Interviewer: The starting design is a nanobody against the bacterial UPF0235 protein Glov_0413.

The target: MNSSPALPWSQQGDALLLRVFVQPRASRNQFCGIHEGELKLRLTSPPVDGAANECCREFLAKQLKVPKSAVTLISGDSSRHKRLRIAGATTQQIEQLIPPA

The nanobody: DVQLVESGGGLVQAGGSLRLSCAASGFTFSDYDMYWGRQAPGKGREWVSGITYTGRFTAYAKSVKGRFTISRDNAKNTLYLQMNNLKPEDTALYYCARFNTSPPGTYYWGQGTQVTVSS

A model of the two together, with the target as the first chain:
Amino acid sequence: MNSSPALPWSQQGDALLLRVFVQPRASRNQFCGIHEGELKLRLTSPPVDGAANECCREFLAKQLKVPKSAVTLISGDSSRHKRLRIAGATTQQIEQLIPPA
Amino acid sequence: DVQLVESGGGLVQAGGSLRLSCAASGFTFSDYDMYWGRQAPGKGREWVSGITYTGRFTAYAKSVKGRFTISRDNAKNTLYLQMNNLKPEDTALYYCARFNTSPPGTYYWGQGTQVTVSS
Repeated sequence: MNSSPALPWSQQGDALLLRVFVQPRASRNQFCGIHEGELKLRLTSPPVDGAANECCREFLAKQLKVPKSAVTLISGDSSRHKRLRIAGATTQQIEQLIPPA
Repeated sequence: DVQLVESGGGLVQAGGSLRLSCAASGFTFSDYDMYWGRQAPGKGREWVSGITYTGRFTAYAKSVKGRFTISRDNAKNTLYLQMNNLKPEDTALYYCARFNTSPPGTYYWGQGTQVTVSS
């Protein structure tokens, strides 16, 4: 029986692996905390796959200070549940971006 | 050398509690997210809980949420799992784990501590 680690992120060499849950139609992009083993994001995009995926990649790249090309969507092209690989980012960086409860 | 040594397991009746400890050495404990996993007899290993390197965030498998509490003491290089309201299905060998950088996607696992919950 195999399952993902309980946290929504892990380090794979020089890359951050990240699981997110995306809520579109937000007033601004923001990190919302951890829910059910995923990092919840609110995104300004409409709830269409291409727009949400691009918004997610752009937001994460900006916040983690990496080029957008470093952010790869591994799975979840048409799902609110997405997995990403982010070259040049660390688990410490992503934790620091989540606001206090 | 990285070492993770679990303790605190034992035999307990259903509804009881146990507190597991994991003593860490050979690395800077406060730099790493830490995890608990378990393996029941005849089953594969499963993740139970995780905690970020600062202790700010925790996560739990659905089967244990509300009953188990992960914590860490970075000054003592120790990871904890408080297990309350134990059930026979919690019977397993419990391991703590740290993420490996090489090879990526693997973990250092401790030797494990046995938890046996009788009905």

How does it sit?

Designer: All structures and binding outcomes here are computed, not measured. Numbering is sequential, without an antibody scheme. The binder's CDR2 loop gathers around target E95, on a helix. CDR1 meets target L7, W9 and Q92, CDR3 reaches target Q11 and Q12, and framework W47 lies along the target's N-terminal tail.

Interviewer: The first candidate carries D33R, Y53H, R56F and Y107H. Binder D33 contacts target L7 and W9, Y53 rests against target Q92 and E95, R56 hydrogen-bonds to target backbone, and Y107 grazes target P5 and S10. Is it at least as good as the start?

Designer: No, it is predicted to fall far short, with no reliable binding position. Phenylalanine cannot make arginine's side-chain hydrogen bonds, which may matter, but no edit is isolated.

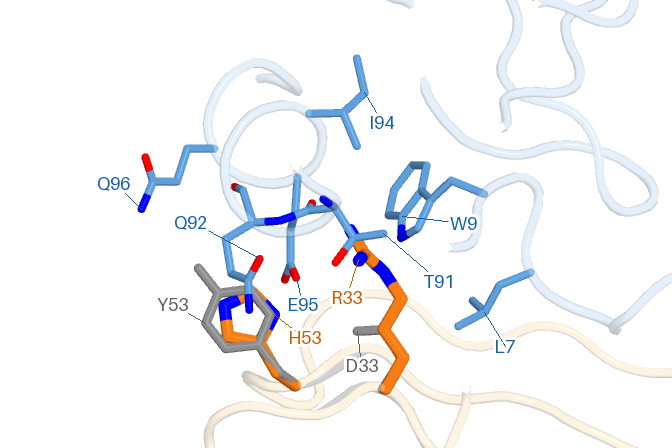
D33R and Y53H laid onto the earlier pose near target L7, W9, Q92 and E95, with old side chains gray, new ones orange and target residues blue. These views use one predicted model apiece and draw its polar contacts as dashes; the text counts only contacts that most of the models share.

Interviewer: Next are Y53R and F99G. Binder Y53 lies against target Q92 and E95, and F99 against target Q11. The predicted consequence?

Designer: Decline. R53 hydrogen-bonds to target T91, while G99 makes no lasting contact. Bonds to target M1 and N2 appear, but those to Q92, W9 and S3 go. Removing both rings may shift how the binder sits.

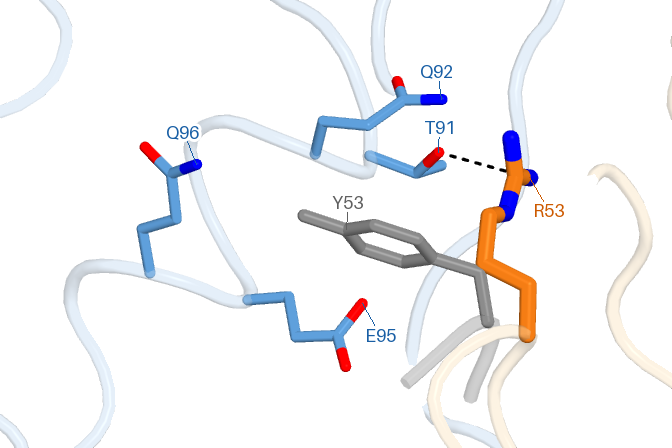
Y53R beside target T91, Q92, E95 and Q96.

Interviewer: Binder F57 touches target I34, E95 and I98. Should F57I go into affinity maturation?

Designer: Yes, it is predicted to boost binding, and becomes the current lead. I57 nestles against target W9 and I98, and binder R56 gains a salt bridge to target E95. The smaller, branched side chain probably suits this hydrophobic patch while letting its neighbour reach the glutamate.

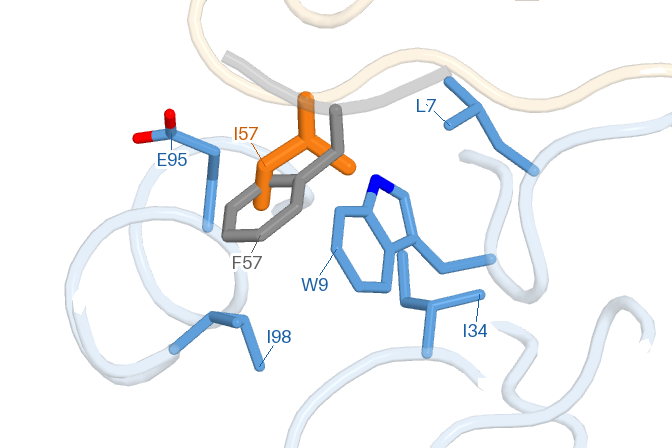
F57I among target W9, I34, E95 and I98.

Interviewer: Binder D31 hydrogen-bonds through its backbone to target Q92, and I57 meets target W9 and I98. Verdict on D31N with I57Y?

Designer: Strongly detrimental in the prediction, with no dependable pose. Tyrosine may crowd the patch that isoleucine fits, although D31N could contribute.

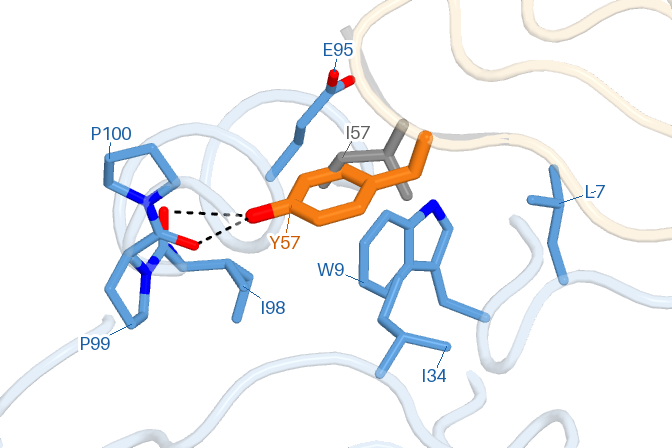
I57Y near target W9, I34, E95 and I98.

Interviewer: Take Y35V, T52Y, Y53K and I57L. Binder Y35 bonds to target W9's backbone, T52 touches target L7, W9 and E95, Y53 now bonds to target Q96, and I57 meets target W9 and I98. Is this a weaker binder?

Designer: Yes, it is predicted to be far weaker, and cannot be placed with confidence. Tyrosine may be too large for position 52, though any of the edits could be responsible.

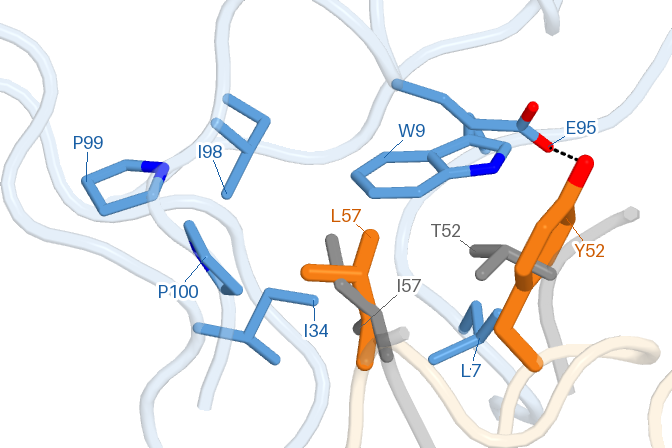
I57L and T52Y near target L7, W9, E95 and I98.

Interviewer: Now T52S and Y107E. Binder T52 sits against target L7, W9 and E95, while Y107 only brushes target P5 and S10. Should this bind worse than the current lead?

Designer: No, it is expected to bind better, and both edits join I57 in the current lead. S52 touches and hydrogen-bonds to target E95. E107 has no persistent contact, and binder F99 leaves target Q11. Serine keeps threonine's hydroxyl without its methyl, perhaps easing the approach to the carboxylate, but the two edits' effects cannot be separated.

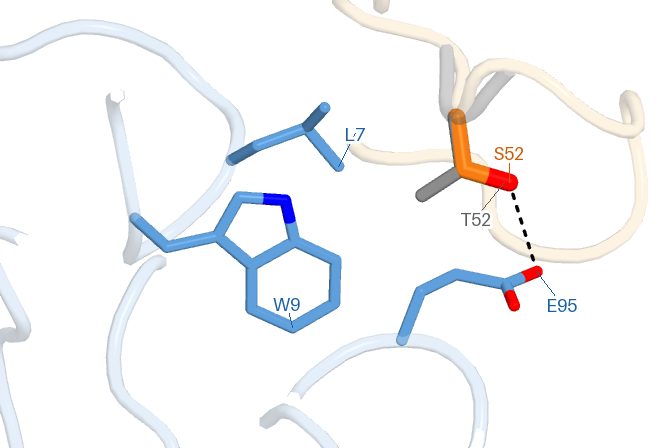
T52S beside target L7, W9 and E95.

Interviewer: Binder T54 also hydrogen-bonds to target E95. I need something at least as good as the current lead. Does T54S clear that bar?

Designer: No, it is predicted to fall short. S54 keeps the bond, binder Y53 adds one to target E95, and binder Y95 touches target M1, so the contacts don't explain the decline. Threonine's branching may help hold the loop in shape.

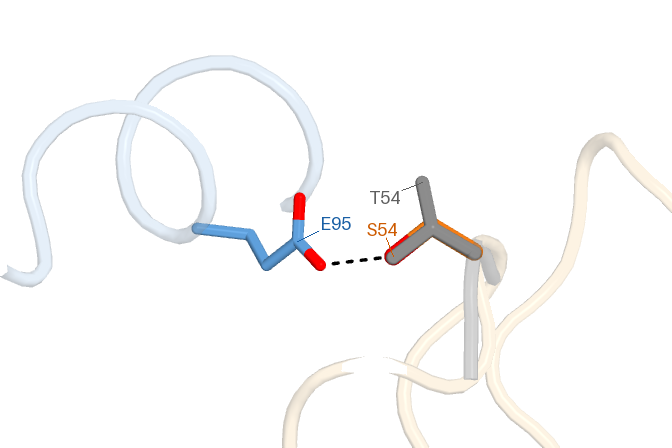
T54S beside target E95.

Interviewer: Consider I57F with P103S. Binder I57 contacts target W9, E95 and I98, while P103 has no stable partner. A verdict on the predicted effect?

Designer: Decline. F57 adds target I34, and S103 stays free. Despite some new contacts elsewhere, target E95 loses its salt bridge with binder R56 and its packing with S52, and lies near the like charge of binder D33. The ring probably disturbs that arrangement, consistent with F57I.

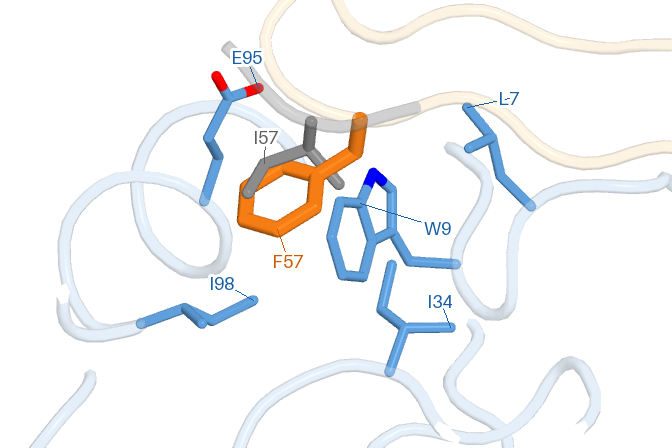
I57F among target W9, I34, E95 and I98.

Interviewer: Binder D33, Y53 and T54 hydrogen-bond to target W9, Q96 and E95 respectively, and I57 covers target W9 and I98. Should D33P, Y53N, T54S and I57R go forward together?

Designer: No, they are predicted to undermine binding badly, and no trustworthy pose emerges. T54S is already unfavorable alone. Proline may also distort CDR1, and arginine brings charge to a largely hydrophobic patch.

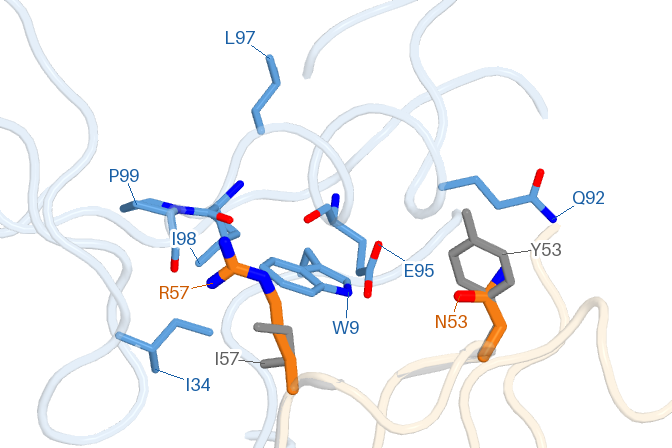
I57R and Y53N laid onto the earlier pose near target W9, Q92, E95 and I98.

Interviewer: Binder I51 skims target L7. R56 forms a salt bridge with target E95 and bonds to the backbone of E95 and I98. Verdict on I51V with R56G?

Designer: Predicted to be highly detrimental, with the placement uncertain. Glycine removes the side chain that grips the end of the target helix and makes the loop more flexible. That seems a likelier cause than the conservative I51V, though neither is seen alone.

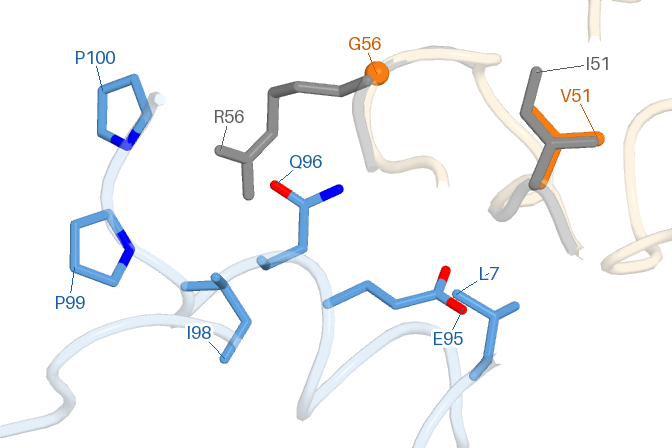
R56G and I51V near target L7, E95 and I98.

Interviewer: Binder Y53 leans on target Q92 and E95 and bonds to Q96, while I57 meets target W9, E95 and I98. Do Y53F and I57F weaken binding?

Designer: Yes, the modelled binding is much weaker. Both rings make contact, but F53 lacks the hydroxyl and loses the Q96 bond. Binder R56 again loses its salt bridge, D33 nears target E95, and R45 loses its backbone bond to target N2. The missing hydroxyl may compound the cost of F57.

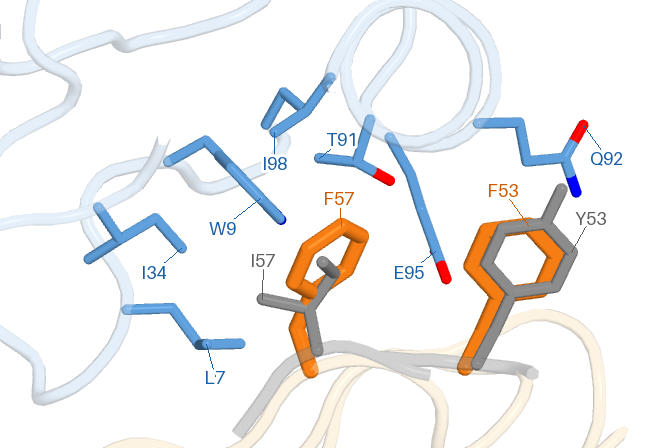
I57F and Y53F near target W9, I34, Q92, E95 and I98.

Interviewer: Next come T54K and R56F. Binder T54 and R56 both hold target E95, and R56 also reaches target I98's backbone. Should this candidate bind worse?

Designer: Yes, it is expected to be far worse, with no convincing pose. A positive charge at 54 apparently cannot stand in for the hydroxyl and arginine together, which suggests that geometry matters as well as charge.

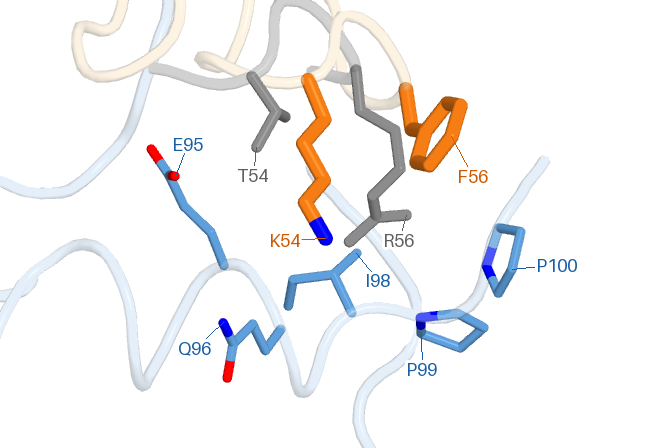
R56F and T54K near target E95, Q96 and I98.

Interviewer: Another candidate combines T54K, R56D, F99L and N100D. Binder T54 and R56 engage target E95, F99 now rests on target P5 and S10, and N100 grazes target Q11. Does it at least match the current lead?

Designer: No, it falls far short in the prediction, and its position is unresolved. Aspartate at 56 would face E95 with a like charge, a plausible cause among several.

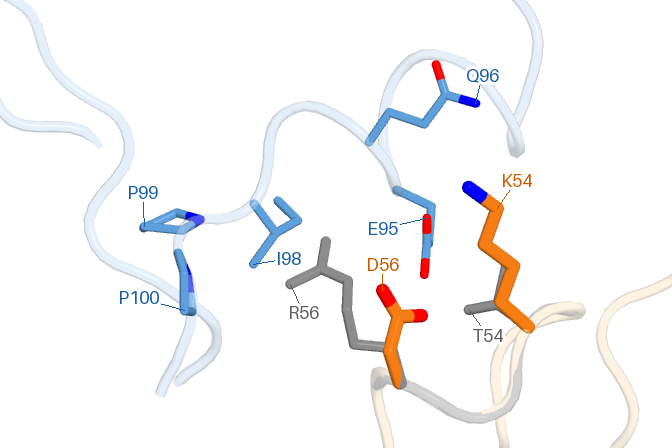
R56D and T54K laid onto the earlier pose near target E95, I98 and P99.

Interviewer: Now D33V, Y53K, T54Y and A59M. Binder D33, Y53 and T54 bond to target W9, Q96 and E95, and A59 lies against target A6 and L7. The predicted consequence, briefly?

Designer: Steep decline. No reliable complex is modelled. Valine cannot replace aspartate's hydrogen bond, and larger side chains at 54 and 59 may not fit, but their shares are unknown.

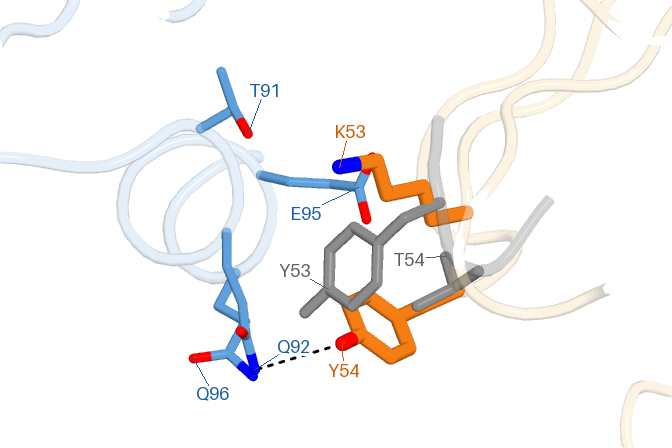
Y53K and T54Y near target Q92, E95 and Q96.

Interviewer: What about D33N, Y53Q, I57L and N100D? Binder D33 and I57 both contact target W9, Y53 lies along the target helix, and N100 brushes target Q11. Do these belong in affinity maturation?

Designer: No, they are expected to harm binding greatly. There is no dependable pose, so contacts offer no explanation. Even modest changes of charge and shape may add up.

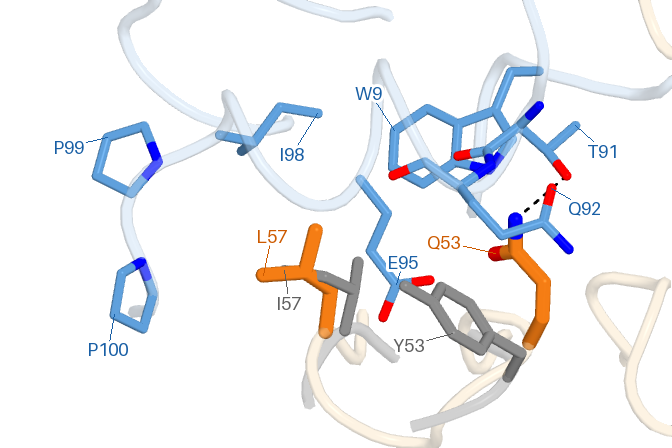
I57L and Y53Q near target W9, Q92, E95 and I98.

Interviewer: Binder D31, D33, Y53 and R56 hydrogen-bond to target Q92, W9, Q96 and E95 respectively. Verdict on D31S, D33G, Y53W and R56D?

Designer: Severely detrimental, as computed, with no clear placement. Repulsion between D56 and target E95 is again plausible, as is losing the W9 bond to the glycine edit.

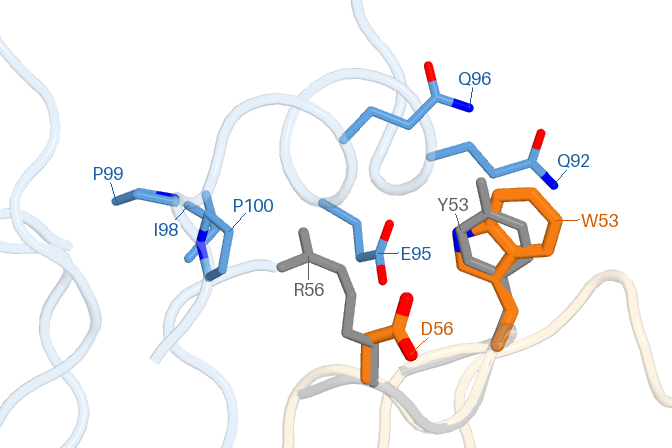
Y53W and R56D laid onto the earlier pose near target Q92, E95, Q96 and I98.

Interviewer: Take Y53H, F99E, P103K and E107Y. Binder Y53 contacts target Q92, E95 and Q96, F99 touches target P5 and S10, and neither P103 nor E107 has a regular partner. Is this a weaker binder?

Designer: It is predicted to be stronger, in fact, and becomes the current lead. H53 stays against target Q92 and E95 without the Q96 bond. E99 touches target S10 and hydrogen-bonds to Q11's backbone, K103 stays free, and Y107 grazes target P5. Binder W47 gains a bond to target S3's backbone, while Y35 loses its bond to target W9. Glutamate's new bond may help, but no single edit can take the credit.

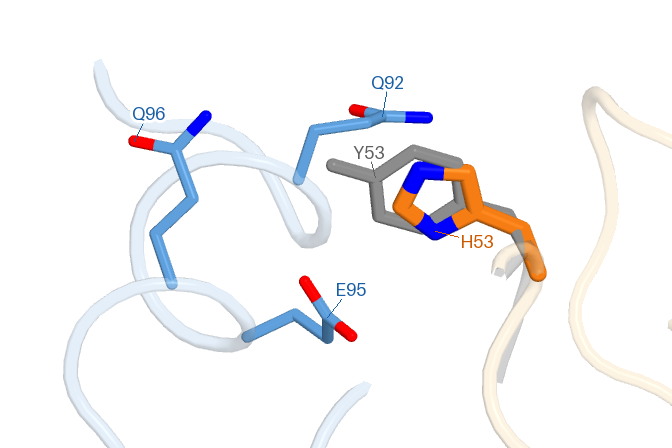
Y53H beside target Q92, E95 and Q96.

Interviewer: Which design is best overall?

Designer: That one, carrying T52S, Y53H, F57I, F99E and P103K, with Y107 restored. It is predicted to bind far better than the start, and its interface is modelled with confidence.

Its sequence: DVQLVESGGGLVQAGGSLRLSCAASGFTFSDYDMYWGRQAPGKGREWVSGISHTGRITAYAKSVKGRFTISRDNAKNTLYLQMNNLKPEDTALYYCARENTSKPGTYYWGQGTQVTVSS

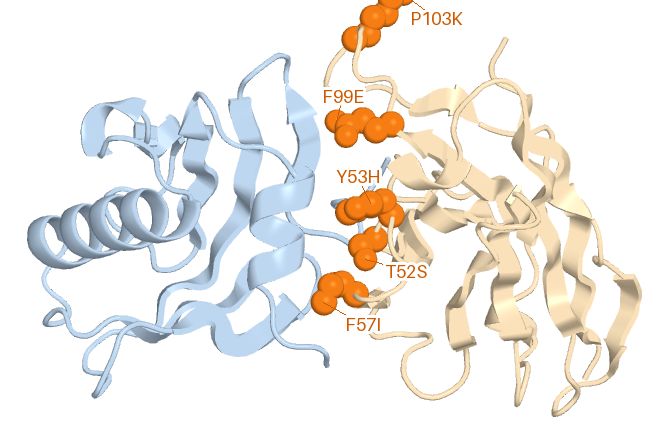
The whole final complex, with the target pale blue, the binder pale orange and side chains that differ from the start as orange spheres.

Interviewer: What does this target want from a binder?

Designer: The predictions favor a CDR2 built around target E95, with hydroxyls from S52 and T54, a ring such as histidine or tyrosine at 53, and R56 supplying a salt bridge and bonds to target backbone. Isoleucine at 57 suits target W9 and I98. Elsewhere, binder D33 and Y35 cover target L7, D33 bonds to target W9, E99 and P104 meet the target strand from S10 to Q12, and framework R45, W47 and W109 hold the target's tail.

They disfavor serine at 54 and phenylalanine at 57. Every candidate replacing D33 or R56, or putting a large side chain at 52 or 54, is also predicted to fare far worse, though always alongside other edits.